User: A lone leucine stands out among the arginines and glutamates of this site on a bacterial SpoVG family protein. How does my 93-residue minibinder meet it?

Target: MVVKILPNDSGNPPGKLADAELHFDQEPLAGLKLIGFAVWERRGKPGRNVTFPARQYSVNGERRSFALLRPVTELTAQERLRELILAAYADHEADVAVAK

Starting binder: QSERERGRDKLRGILREFDESPSESARKIAAIFRRQVRDADLDSAKDGKRFIRDFVDMVPDTPDGNRFRSAMERFMKEAGDNPEAWKALLDLD

This is the structural model for those sequences.
């Protein structure tokens, strides 16, 4: 599995650093990708957020979301994936800095 | 004691119960909740309400997860439409 970083060069929406995708290379998911992750800067704070793919909907005018990739037994599965995506973004960021 | 302070104390009580649990799974739920609250940069009652709903929906269908979900759903029901109660999440840093 490979994390692909798609930089947000447009600046829209504000604060989004990148989209991210999971590209699968082993069966049964080989040749498929999961889209809808995003990496966000924090407002004047160290660190970054990762948002996971989710279905958006409204209830009585209130926006809600339902995550599409969910932990089965341990929330640490989600945290490990968050860390993997953040590491991939850090590698991308380092590669851009070297190319300058 | 304000609604915001009362709500904060309730949330801290729930999280402490899970922090002190003999179950490693329960302790990890509370630790992850605290980390994600910090990382979410919550700025409003609306942000807090959305955050806790999203987290509770993510929690696994396990005994510890269901206990955590039930405790947080009780908090959410008590908070209802009161913005000051929901601002309690902003104070968990």
């Amino acid at each position: 599995m490979v994390v692909k970083i798609l930089p947000n060069d447009s600046g829209n929406p504000p604060g989004k650093l990148a989209d991210a995708e999971l590209h699968f290379d082993q069966e049964p998911l080989a040749g498929l990708k999961l889209i809808g992750f995003a990496v966000w800067e924090r407002r004047g704070k160290p660190g970054r957020n990762v948002t996971f793919p989710a279905r958006q909907y409204s209830v009585n005018g209130e926006r809600r979301s339902f995550a599409l990739l969910r932990p089965v037994t341990e929330l640490t599965a989600q945290e490990r994936l968050r860390e993997l995506i953040l590491a991939a973004y850090a590698d991308h960021e380092a590669d851009v800095a070297v190319a300058k | 004691q304000s609604e915001r302070e009362r709500g904060r104390d309730k949330l801290r009580g729930i999280l402490r119960e899970f922090d002190e649990s003999p179950s490693e799974s329960a302790r990890k739920i509370a630790a992850i909740f605290r980390r994600q609250v910090r990382d979410a940069d919550l700025d409003s009652a609306k942000d807090g309400k959305r955050f806790i709903r999203d987290f509770v929906d993510m929690v696994p269908d396990t005994p510890d997860g269901n206990r955590f979900r039930s405790a947080m759903e009780r908090f959410m029901k008590e908070a209802g439409d009161n913005p000051e109660a929901w601002k309690a999440l902003l104070d968990l840093d």

Reply: All structures and outcomes here are computed, with effects judged by comparing modelled interfaces rather than by measurement. That leucine, target Leu75, lies against Ile32 and Phe55, from the binder's second and third helices. Each trial makes replacements in the template, meaning the best binder so far.

User: Would the R35E/P60E variant bind better or worse than the starting template?

Reply: Worse, by prediction. Binder Arg35, in helix 2, originally pairs with target Glu79, while loop residue Pro60 rests on target Pro71, Thr73 and Glu74. The variant has no reliable placement. Repulsion between glutamates is plausible, but neither replacement can be singled out.

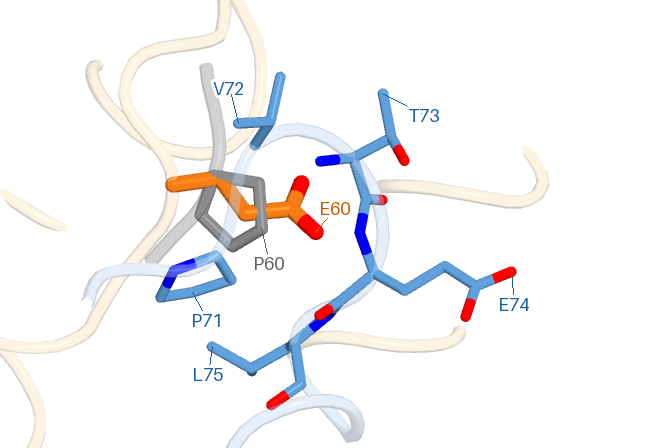
P60E is shown near target Pro71, Thr73 and Glu74, with the old side chain gray, the new one orange and target residues blue. Each close-up shows one of several predicted models, with close polar atoms joined by dashes; the discussion ignores those that don't recur across predictions.

User: Is P60Y an upgrade or a downgrade?

Reply: A predicted downgrade. Tyrosine may be too bulky for proline's place against the target loop, though without a dependable pose that remains a guess.

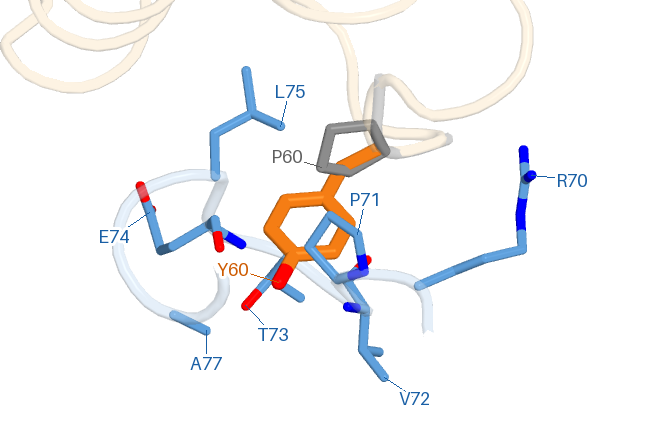
P60Y is overlaid on the earlier design's pose, beside target Arg70 through Leu75.

User: Will the target be bound less tightly after R50Q?

Reply: No, about equally tightly in the model. Glutamine removes a positive charge in helix 3 near target Arg63, but only grazes target Arg63 and Ser65. That repulsion apparently costs little, and the template stays.

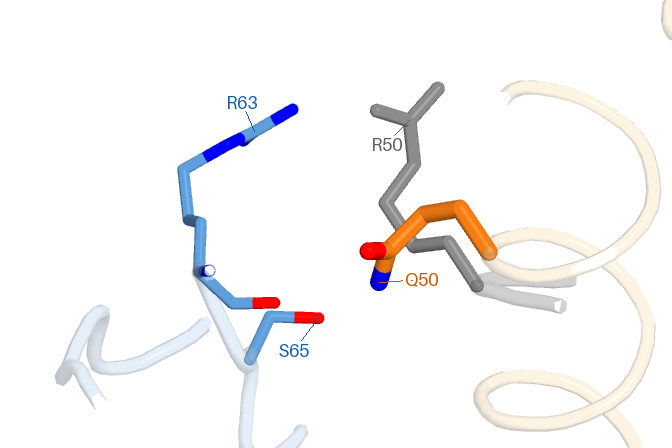
R50Q is shown with target Arg63 and Ser65.

User: Would D39L bind less well than the template?

Reply: No, it is expected to bind better. Asp39, in binder helix 2, hardly reaches target Arg42 and Asn49, whereas leucine settles against Asn49, probably giving a closer fit. Binder Arg35 also gains a salt bridge to target Glu83. D39L is carried forward.

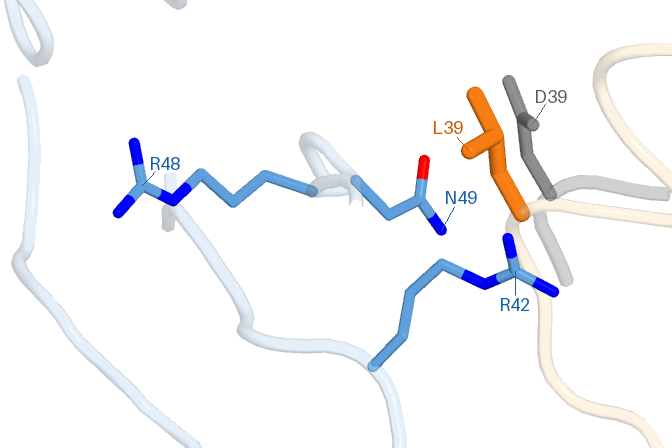
D39L is shown with target Arg42, Arg48 and Asn49.

User: Is binding preserved, improved or reduced following R53Y?

Reply: Improved, as modelled. Arg53, in binder helix 3, pairs with target Glu62 but lies against the like-charged Arg64. Tyrosine gives up the salt bridge and keeps the Arg64 contact, presumably offering a flat surface without repulsion. It joins the template.

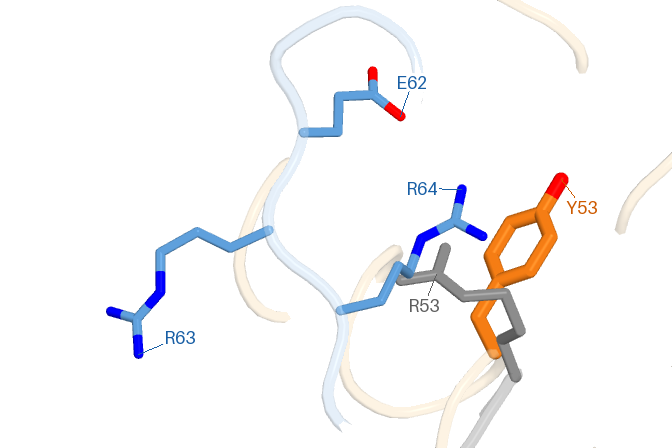
R53Y appears beside target Glu62, Arg63 and Arg64.

User: Would P60Q bind better or worse?

Reply: Neither; predicted binding is about the same. Proline's contacts with target Pro71, Val72, Thr73 and Leu75 give way to a light touch on Arg70. Other contacts shift, perhaps compensating: binder Met58, for example, leaves target Pro71 and gains Ala67. The template keeps proline.

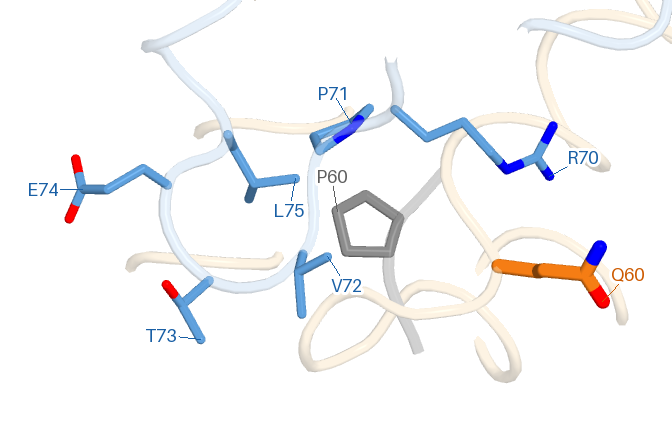
P60Q appears beside target Arg70 through Leu75.

User: Is D41K an upgrade or a downgrade?

Reply: A large predicted downgrade. Binder loop residue Asp41 forms a salt bridge with target Arg42 and a hydrogen bond to the backbone of Arg43. With lysine, no trustworthy pose emerges, probably because this basic patch repels another positive charge.

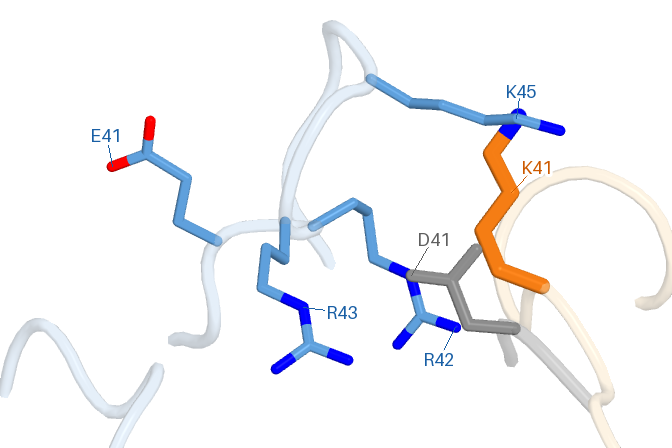
D41K is drawn with target Glu41, Arg42, Arg43 and Lys45.

User: Will the target be held less tightly after Q36R/D54E?

Reply: No, more tightly, according to the prediction. In helix 2, Gln36's hydrogen bond to target Glu79 becomes an arginine salt bridge, with a hydrogen bond to Gln78, despite target Arg82 nearby. In helix 3, Glu54 keeps aspartate's bond to the backbone of target Ser65, loses the side-chain bond, and leans on Arg64 and Ser65. Both enter the template, their contributions unseparated.

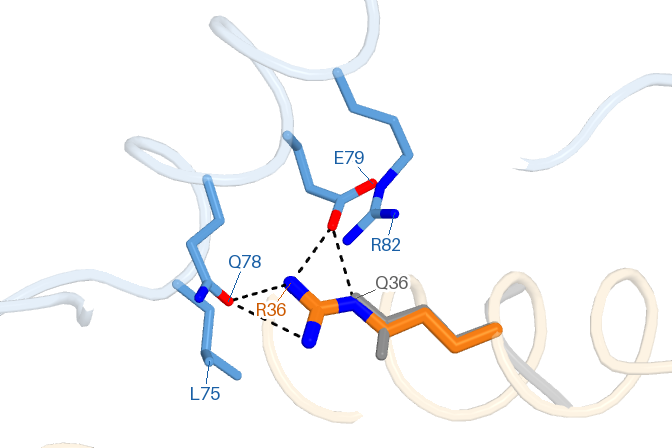
Q36R is drawn with target Leu75, Gln78, Glu79 and Arg82.

User: Would R38F/P60V bind less well?

Reply: Yes, less well in the model. Phe38, in helix 2, keeps the backbone hydrogen bond to target Arg42 and swaps a like-charge encounter for packing. Val60 loses proline's contacts with target Pro71, Thr73, Glu74 and Leu75, only brushing Arg70. Since P60Q tolerates a similar loss, the cause is unclear.

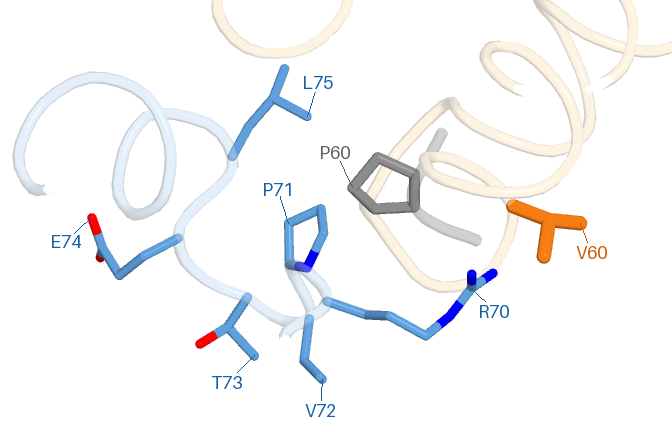
P60V is shown near target Arg70 through Leu75.

User: Does L39D preserve, improve or reduce binding?

Reply: It reduces predicted binding. Restoring aspartate creates a salt bridge with target Arg42, but sacrifices leucine's packing against Arg42 and Asn49. The link from binder Arg35 to target Glu83 also goes, as does a backbone hydrogen bond from binder Asp41 to target Arg43. Fit seems to outweigh charge pairing here.

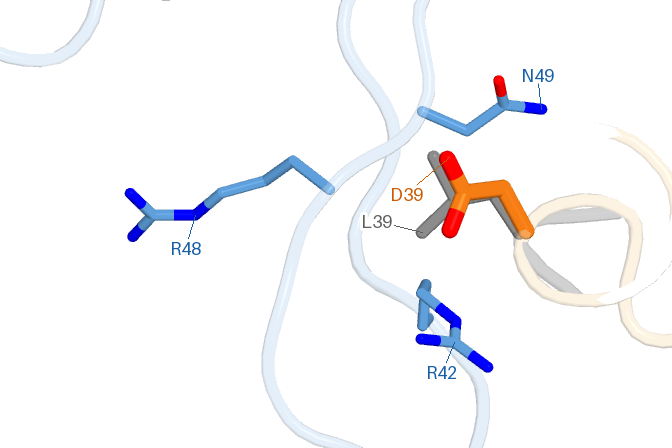
L39D is shown near target Arg42, Arg48 and Asn49.

User: Would R36A bind better or worse than the template?

Reply: Worse, as computed. Alanine makes no lasting contact where arginine reaches target Gln78 and Glu79. This single replacement suggests that the long, positive side chain contributes in its own right.

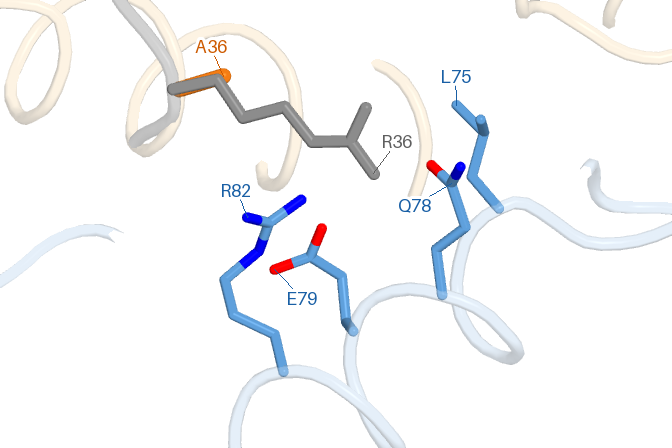
R36A appears with target Gln78, Glu79 and Arg82.

User: Is G7F/K28D an upgrade or a downgrade?

Reply: A predicted upgrade, so both join the template. Position 7, in helix 1, has no stable target contact either way, and position 28, in helix 2, touches target Thr76 before and after. Binder Met58 gains contact with target Arg70, while binder Ile29 leaves target Leu75. These contacts do not explain the gain.

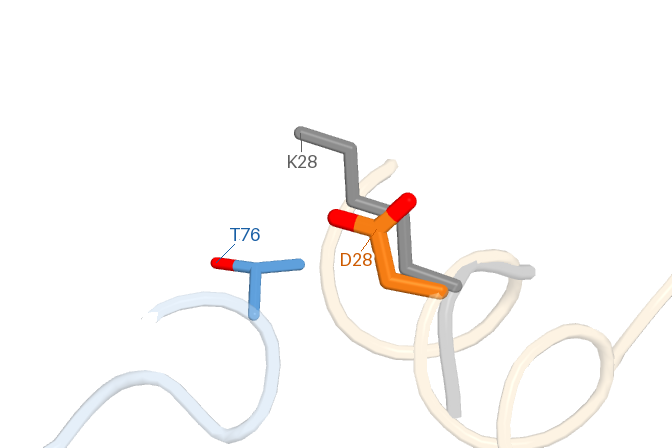
K28D appears with target Thr76.

User: Will the target be bound less tightly after I32V/R36S?

Reply: Yes, far less tightly, by prediction. The smaller Val32 keeps target Leu75 and Glu79 but loses Thr76, and Ser36 lacks arginine's bonds to target Gln78 and Glu79. Shortening both side chains probably loosens helix 2 from the target helix, though valine's share is unknown.

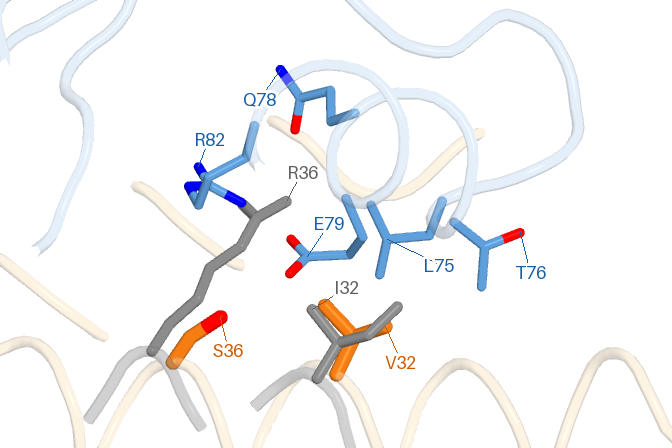
I32V/R36S is drawn with target Leu75, Thr76, Gln78 and Glu79.

User: Would R36G/D57E bind less well?

Reply: Yes, modelled binding is much weaker. Glu57, in helix 3, retains aspartate's packing against target Phe66 and its salt bridge and backbone hydrogen bond with Arg70. Gly36 forfeits arginine's contacts and may destabilize helix 2, making it the likelier cause, though D57E is not tested alone.

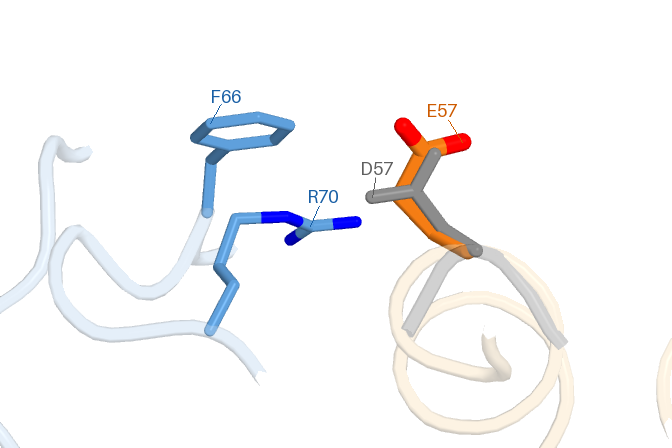
D57E is drawn with target Phe66 and Arg70.

User: Is binding preserved, improved or reduced following R50D?

Reply: Reduced, in the prediction. Arginine skims target Arg63 and Arg64, and aspartate only skims Arg63, forming no salt bridge. Binder Glu54 loses its packing with target Arg64 and its bond to Ser65, and binder Lys49 loses packing with target Glu62. Given the earlier tolerance of glutamine, aspartate may be unsettling its helix 3 neighbours.

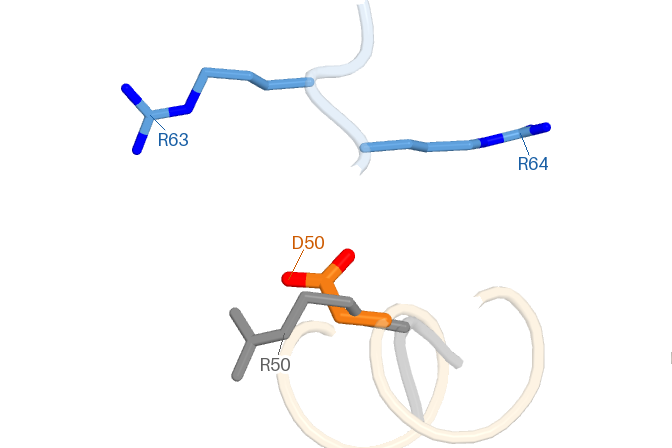
R50D is shown beside target Arg63 and Arg64.

User: Would R36S/L39D bind better or worse?

Reply: Far worse, as modelled. Ser36 loses the bonds to target Gln78 and Glu79, while Asp39 trades packing against target Asn49 for a salt bridge with Arg42. Binder Met58 also leaves target Ala67 and Arg70. The penalties seen separately at these positions plausibly accumulate.

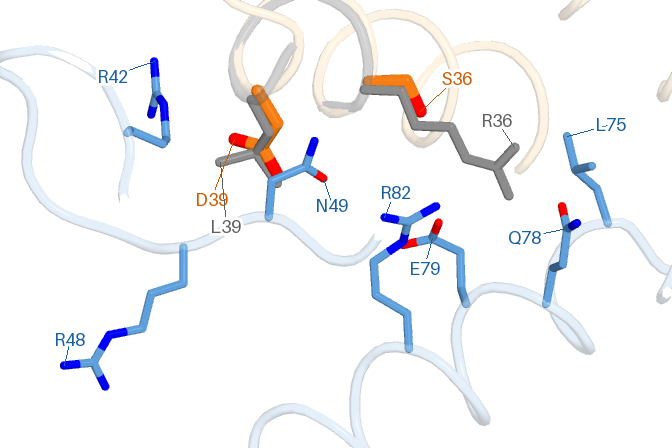
R36S/L39D is shown with target Arg42, Asn49, Gln78 and Glu79.

User: Which design is best overall?

Reply: The template carrying G7F/K28D/Q36R/D39L/R53Y/D54E. It is predicted to bind far better than the start, with a confidently modelled interface.

Final binder: QSERERFRDKLRGILREFDESPSESARDIAAIFRRRVRLADLDSAKDGKRFIYEFVDMVPDTPDGNRFRSAMERFMKEAGDNPEAWKALLDLD

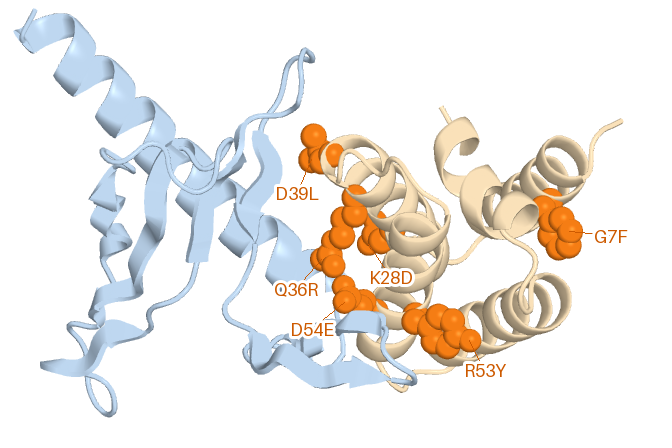
The whole final complex shows the target in pale blue and the binder in pale orange, with side chains that differ from the start as orange spheres.

User: What does this target want from a binder?

Reply: The predictions favor a long, positive side chain at binder position 36 for target Gln78 and Glu79, and aspartate at 41 for target Arg42 and Arg43. They favor packing over salt bridges at 39 and 53, with leucine against target Asn49 and tyrosine against target Arg64. The best model also keeps hydrophobic Ile32 and Phe55 on target Leu75, Met58 on target Ala67 and Pro71, and acidic Glu54 and Asp57 by target Ser65 and Arg70, although none is tested alone.

The predictions disfavor lysine at binder position 41, short side chains at 36, tyrosine at 60, and aspartate at 39 or 50. Even on this arginine-rich surface, a negative charge appears useful only where it fits without displacing better contacts.